# Nanobody mutations against an addiction module antidote protein

The nanobody covered a mostly helical surface of its target, an addiction module antidote protein from Gammaproteobacteria, together with neighbouring loops. This surface mixed aliphatic and aromatic side chains with several acidic residues and a few lysines. All structures and binding outcomes described here were computed predictions, and none was measured experimentally.

Target sequence (possibly one domain of the protein): MGKTAEFKTSDYLQSEQDRAEYLKVALESNDDKLILLAMREIIDSMGGMSQLSQDTGLARESLYRTLSKKGNPRFDTLIKLLDYIGLEIDFIPKHKKAV

Starting nanobody: QVQLVESGGGLVQAGGSLRLSCAASGFTFSDADTWWYRQAPGKEREWVAAILLRSGETWYADSVKGRFTISRDNAKNTVYLQMNSLKPEDTAVYYCNVIDPRRSGGISRYWGQGTQVTVSA

Backbone model:
């Protein structure tokens, strides 16, 4: 097995831990559209929009719009997408950040 | 060992252009996302642009959209930030950052040392 000896694009974003960290980096932008594009990158690593539509029952055309540069997902759609990629929302108090 | 070196900064008049380079050793840009950040004196570091690995999509902060272009030259293992129509507000140290999700259950981030861009009125 060559997974540890050579990086391959197919190995990109395959663990739930890597997916979580990737989205944390995207959050640094404070740009909701970049966060959506980062989710698109994760979904592409999992079989793409066709597989997502098949697994979730969400309409394919709606998913393409939602995860586009002009997307603005409903909150319930966002929750379904996060659940699909193996993540959940956690709230951290803003005023507890270490200096 | 991964190293990133930014270059191409300098002093330029408002309205001018600069092309920043981020050259890598120890990894290949075709294997990672590349993100540009900048930090002006007394301000927090802010994101500027990204080129995403899998899709090849480029995305920009609103403050630079239409003026800056990120690109990748895999043959030279280099990422560029073309900055046009520069404004004094663009004055900052510019950093490239690579996100490499290699082994051990975490994202590895690598930063360069930065290159200074100064835009005079």
């Amino acid at each position: 097995m060559g997974k540890t000896a050579e990086f391959k694009t197919s190995d990109y974003l395959q663990s739930e831990q890597d997916r979580a960290e990737y989205l944390k980096v995207a959050l640094e932008s404070n740009d909701d559209k970049l966060i959506l594009l980062a989710m698109r990158e994760i979904i592409d690593s999992m079989g793409g929009m066709s597989q997502l539509s098949q697994d979730t029952g969400l309409a394919r055309e709606s998913l393409y719009r939602t995860l586009s540069k002009k997307g603005n997902p409903r909150f319930d759609t966002l929750i379904k997408l996060l659940d699909y990629i193996g993540l959940e929302i956690d709230f951290i108090p803003k005023h507890k950040k270490a200096v | 060992q991964v190293q990133l070196v930014e270059s191409g900064g300098g002093l330029v008049q408002a309205g001018g252009s600069l092309r920043l380079s981020c050259a890598a050793s120890g990894f290949t840009f075709s294997d990672a996302d590349t993100w540009w950040y900048r930090q002006a004196p007394g301000k927090e570091r802010e994101w500027v642009a990204a080129i995403l690995l899998r899709s090849g999509e480029t995305w920009y902060a609103d403050s630079v959209k239409g003026r800056f272009t990120i690109s990748r030259d895999n043959a030279k293992n280099t990422v560029y930030l073309q900055m046009n129509s520069l404004k004094p507000e663009d004055t900052a140290v510019y950093y490239c950052n690579v996100i490499d999700p290699r082994r051990s259950g975490g994202i590895s981030r690598y930063w360069g040392q930065g290159t200074q861009v100064t835009v005079s009125a």

Residues were numbered sequentially along each chain, without an antibody numbering scheme. Each round made a mutation in the current lead, the best design up to that point, and compared the variant with it.

## 1. Mutation R109Y

If tested, R109Y would be expected to fall far behind the current lead. In CDR3, Arg109 had rested against the target's Val25 and formed a salt bridge with its Glu28. The variant could not be placed reliably on the target, so its contacts were unknown, but a neutral tyrosine could not have supplied that charge pairing. The starting design was retained.

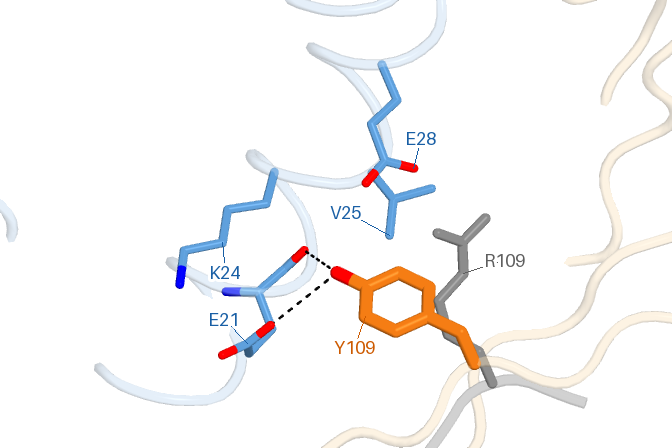
R109Y near target Glu21, Lys24, Val25 and Glu28, with the old side chain in gray, the new one in orange and target residues in blue. In every panel, a dashed line is a polar contact in that particular model; some don't hold up in repeat predictions, and the text doesn't count them.

## 2. Mutation D33N

D33N was predicted to disfavor complex formation strongly. Asp33, in CDR1, had touched and hydrogen-bonded to the target's Tyr22 while lying near the like charge of its Glu41. A neutral amide might have relieved that repulsion, yet no dependable binding arrangement emerged. The cause remained unclear, and the mutation was dropped.

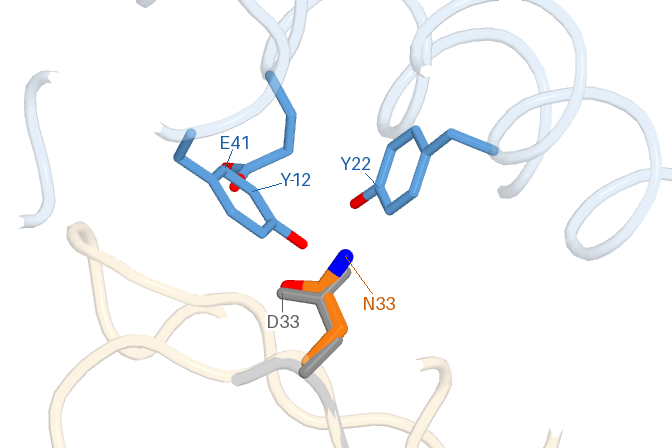
D33N laid onto the earlier design's pose, with target Tyr12, Tyr22 and Glu41.

## 3. Mutation T58F

For predicted binding, T58F was probably a neutral change. Thr58, in CDR2, had only grazed the target's Lys69, whereas Phe58 hydrogen-bonded to it through the backbone, which required no aromatic ring. Other contacts came and went, including a lost hydrogen bond between binder Tyr37 and target Glu28. The lead was unchanged.

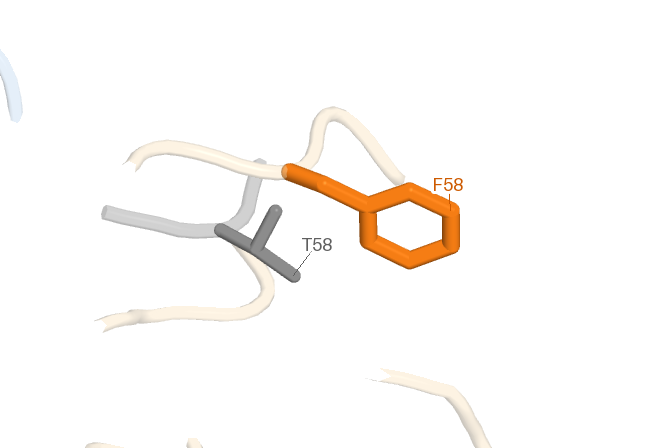
T58F, with no target residue close enough to be drawn.

## 4. Mutation R102L

The R102L variant's modelled grip on the target was about as tight as before. Neither arginine nor leucine made a lasting target contact from this CDR3 position, which probably explained why exchanging a charge for a hydrophobic group mattered little. Arg102 was kept.

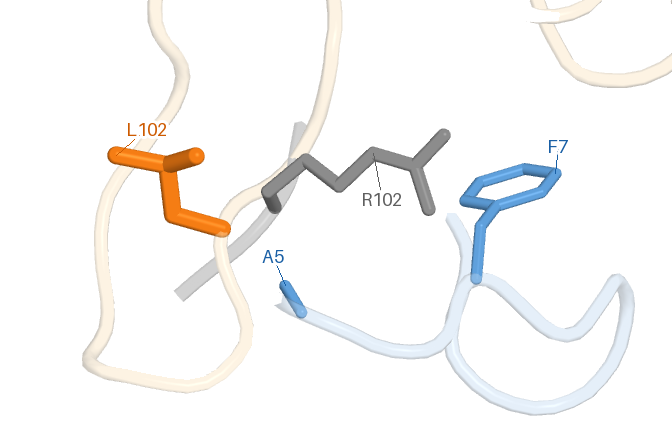
R102L with target Ala5 and Phe7.

## 5. Mutation F29L

In a binding test, F29L would be expected to come out ahead of the current lead. Neither Phe29 nor Leu29, in CDR1, engaged the target consistently, so the contacts did not explain the gain. This position often faces a nanobody's core, and an effect on loop shape was conceivable. The F29L variant became the lead.

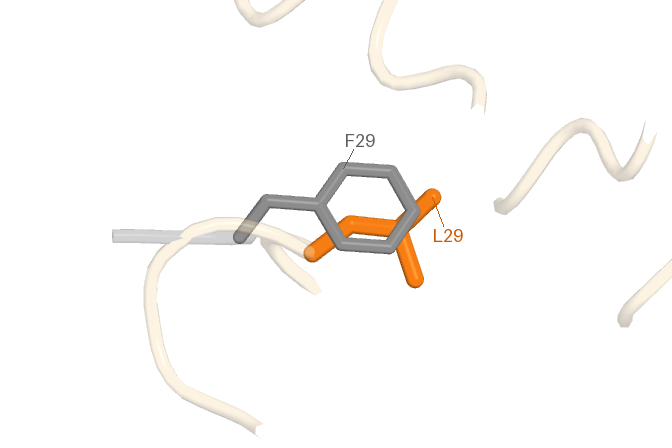
F29L, with no target residue near enough to be shown.

## 6. Mutation P101T

P101T likely favored complex formation, according to the prediction. In CDR3, Pro101 had lain against the target's Tyr12 and Leu13. Thr101 touched Leu13 and Tyr22 instead and formed a backbone-to-backbone hydrogen bond with Leu13, while binder Ile107 lost contact with Tyr22. Replacing proline frees a backbone NH and relaxes the chain, which may have allowed the new pairing. P101T joined F29L in the lead.

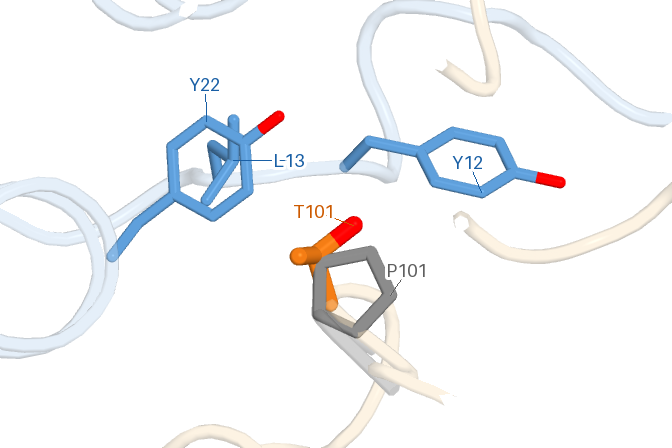
P101T with target Tyr12, Leu13 and Tyr22.

## 7. Mutation R109Q

R109Q gave what was probably a much worse binder in the model. Gln109 still reached the target's Val25, but the salt bridge to Glu28 disappeared, as did the hydrogen bond from binder Tyr37 to that same glutamate. A long, polar side chain apparently could not stand in for a positive one. The mutation was rejected.

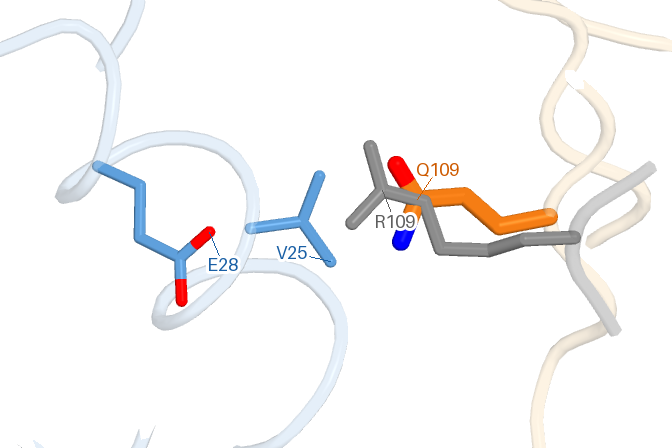
R109Q with target Val25 and Glu28.

## 8. Mutation T101F

The T101F variant's computed hold on the target was far looser than before. Phe101 touched the target's Tyr12 as well as Leu13 and Tyr22, but lost the backbone pairing with Leu13. Binder Asp33 and Leu53 also lost packing against Tyr22 and Tyr12, respectively. The bulky ring may have crowded this site and held the backbones apart. Thr101 stayed.

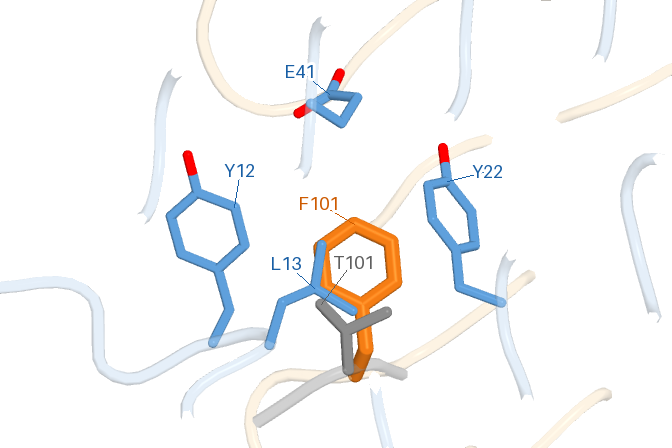
T101F with target Tyr12, Leu13, Tyr22 and Glu41.

## 9. Mutation L53D

If assayed, L53D would be predicted to trail the current lead. Leu53, in CDR2, had made a hydrophobic contact with the target's Tyr12. Asp53 gave this up and placed a negative charge near the target's Glu41, both plausible costs. A new salt bridge between binder Glu57 and target Arg40 did not make up the difference, and Leu53 was retained.

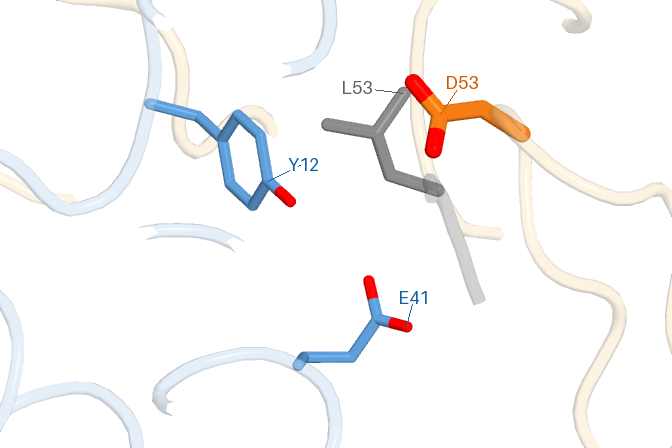
L53D with target Tyr12 and Glu41.

## 10. Mutation W59Y

W59Y was computed to work strongly against complex formation. In CDR2, Trp59 had hydrogen-bonded to the target's Asp31 and spread across Lys33, Leu34, Leu37 and Lys69. Tyr59 retained only Leu37 and Lys69, and binder Arg54 and Ser55 lost their backbone hydrogen bonds to target Glu41. The smaller ring seemingly could not match the indole's breadth or the placement of its NH. The lead kept Trp59.

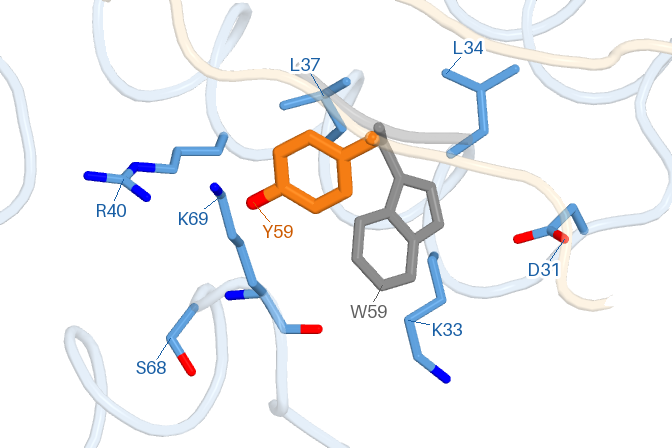
W59Y with target Asp31, Lys33, Leu34, Leu37 and Lys69.

## 11. Mutation L52I

The prediction marked L52I as probably a worse binder. Both isomers contacted the target's Leu37 and Glu41 from CDR2, so their direct partners offered no explanation. Elsewhere, binder Tyr37 lost its hydrogen bond to target Glu28, while binder Arg54 gained a salt bridge to target Asp11. Branching nearer the backbone may have altered how the loop sat. The mutation was not adopted.

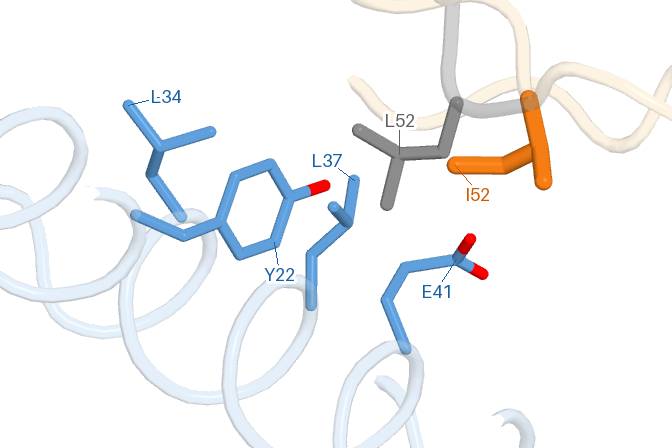
L52I with target Tyr22, Leu34, Leu37 and Glu41.

## 12. Mutation R54Y

The R54Y variant was predicted to grip the target much more loosely than the lead did. Arg54, in CDR2, had lain along the target's Thr9, Glu41 and Asp44, with a backbone hydrogen bond to Glu41. Tyr54 kept that bond and added contacts with Phe7, Tyr12 and Ser45, but left Thr9. Wider contact thus brought no benefit, perhaps because the rigid ring fitted poorly. The variant was discarded.

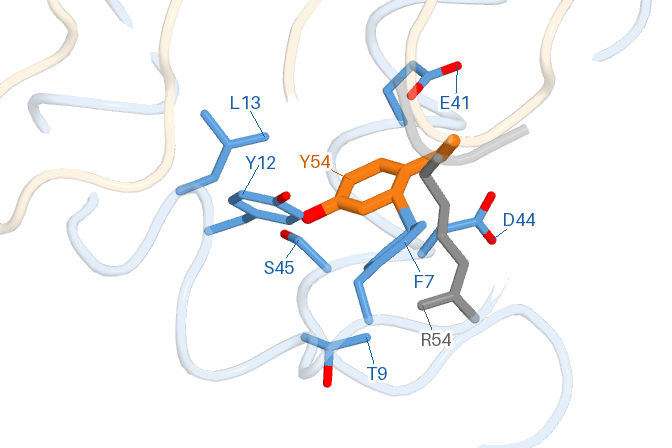
R54Y with target Phe7, Thr9, Tyr12, Glu41, Asp44 and Ser45.

## 13. Mutation R109N

Put to a test, R109N would be expected to finish well behind the current lead. The short Asn109 scarcely reached the target's Val25 and formed no salt bridge with Glu28, which again lost its hydrogen bond to binder Tyr37. Tyrosine, glutamine and asparagine had all fared poorly here, pointing to the missing positive charge as a shared cause. Arg109 remained.

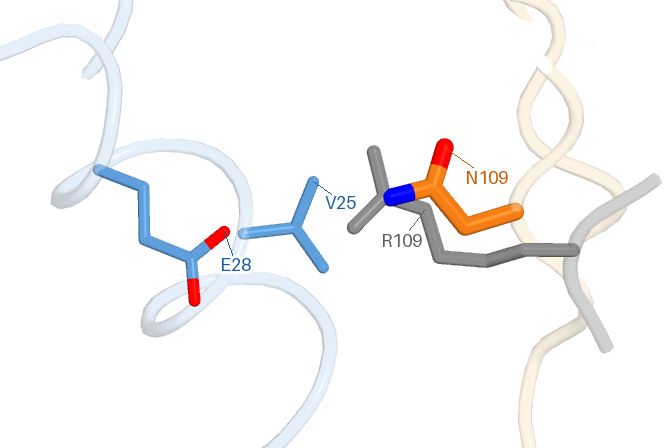
R109N with target Val25 and Glu28.

## 14. Mutation I107V

I107V likely disfavored complex formation in the calculation. Like Ile107, the CDR3 valine touched the target's Asp18 and Glu21 and made a backbone hydrogen bond to Glu21. The unchanged partners left the decline unexplained, although a side chain one carbon smaller may have filled the space less well. Ile107 was kept.

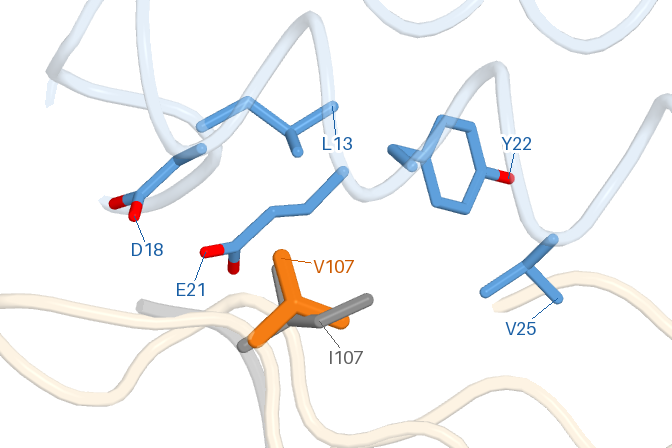
I107V with target Leu13, Asp18, Glu21, Tyr22 and Val25.

## 15. Mutation D33N

Introduced into the lead carrying F29L and P101T, D33N again gave what was probably a much poorer binder in the model. Asn33 kept the hydrogen bond to the target's Tyr22 and removed the like-charge pairing with Glu41, but no longer packed against Tyr22. The nanobody shifted, losing the hydrogen bond from its Tyr37 to target Glu28 and the backbone bond from its Arg54 to Glu41. Aspartate may therefore have helped set the binding orientation, and it was retained.

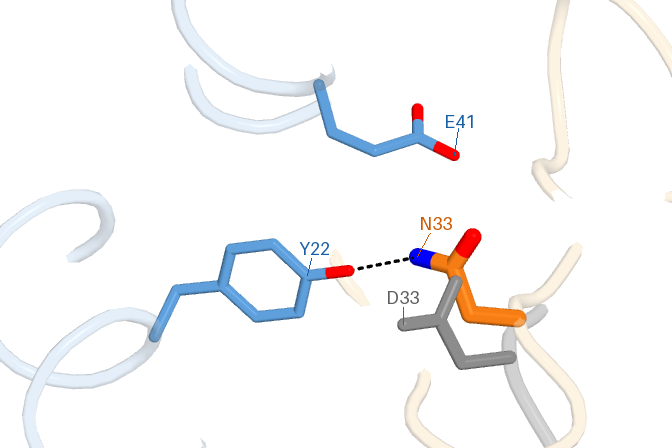
D33N with target Tyr22 and Glu41.

## 16. Mutation R54I

The R54I variant's predicted grip was tighter than before. Ile54 preserved arginine's contacts with the target's Thr9, Glu41 and Asp44, including the backbone hydrogen bond to Glu41, and added Ser45. Neighbouring binder Leu53 gained contact with target Phe7. Since isoleucine and tyrosine both removed the charge, their opposite outcomes suggested that shape mattered more, with the compact side chain fitting while staying against Thr9. R54I was carried forward.

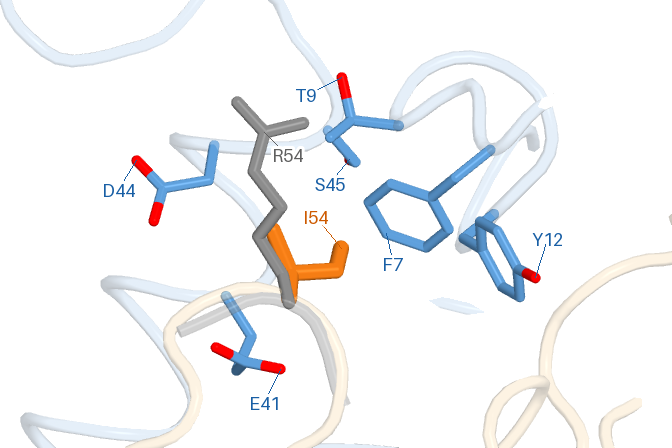
R54I with target Phe7, Thr9, Tyr12, Glu41, Asp44 and Ser45.

## The resulting design and the target's preferences

The best design overall combined F29L, P101T and R54I. It was predicted to bind far better than the starting nanobody, with a confidently modelled interface.

Final nanobody: QVQLVESGGGLVQAGGSLRLSCAASGFTLSDADTWWYRQAPGKEREWVAAILLISGETWYADSVKGRFTISRDNAKNTVYLQMNSLKPEDTAVYYCNVIDTRRSGGISRYWGQGTQVTVSA

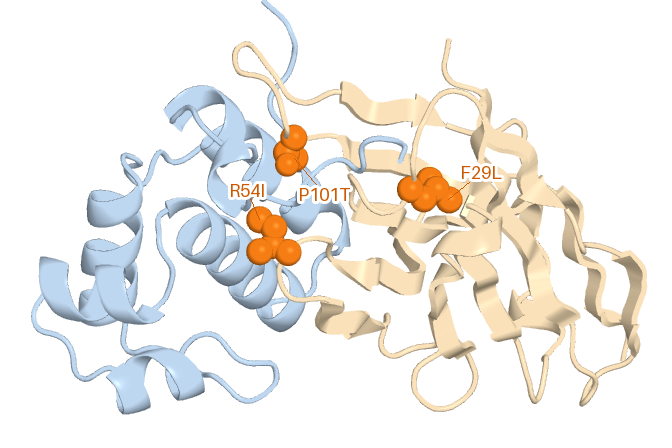
The whole final complex, with the target in pale blue, the binder in pale orange and side chains differing from the start as orange spheres.

In CDR3, the predictions favored arginine at 109 to pair with the target's Glu28, a modestly sized threonine at 101 that let the backbone meet target Leu13, and isoleucine at 107 against target Asp18 and Glu21. In CDR2, they favored tryptophan at 59 to span the target patch from Asp31 to Leu37, and aliphatic residues at 52 to 54: leucine against target Leu37, leucine against Phe7 and Tyr12, and isoleucine between Thr9 and Asp44. In CDR1, they favored aspartate at 33 beside target Tyr22, despite the nearby Glu41, and leucine at 29 for reasons unresolved. Binder Trp35, Tyr37, Trp47, Ser55 and Glu57 also contributed contacts but were never varied, while positions 58 and 102 tolerated the substitutions tried.

The predictions argued against neutral residues at binder position 109, aromatic rings at 54 or 101, and a negative charge at 53. They also disfavored the seemingly conservative D33N, W59Y, L52I and I107V, which suggested that this surface called for exact side-chain shape and charge, beyond a general chemical resemblance.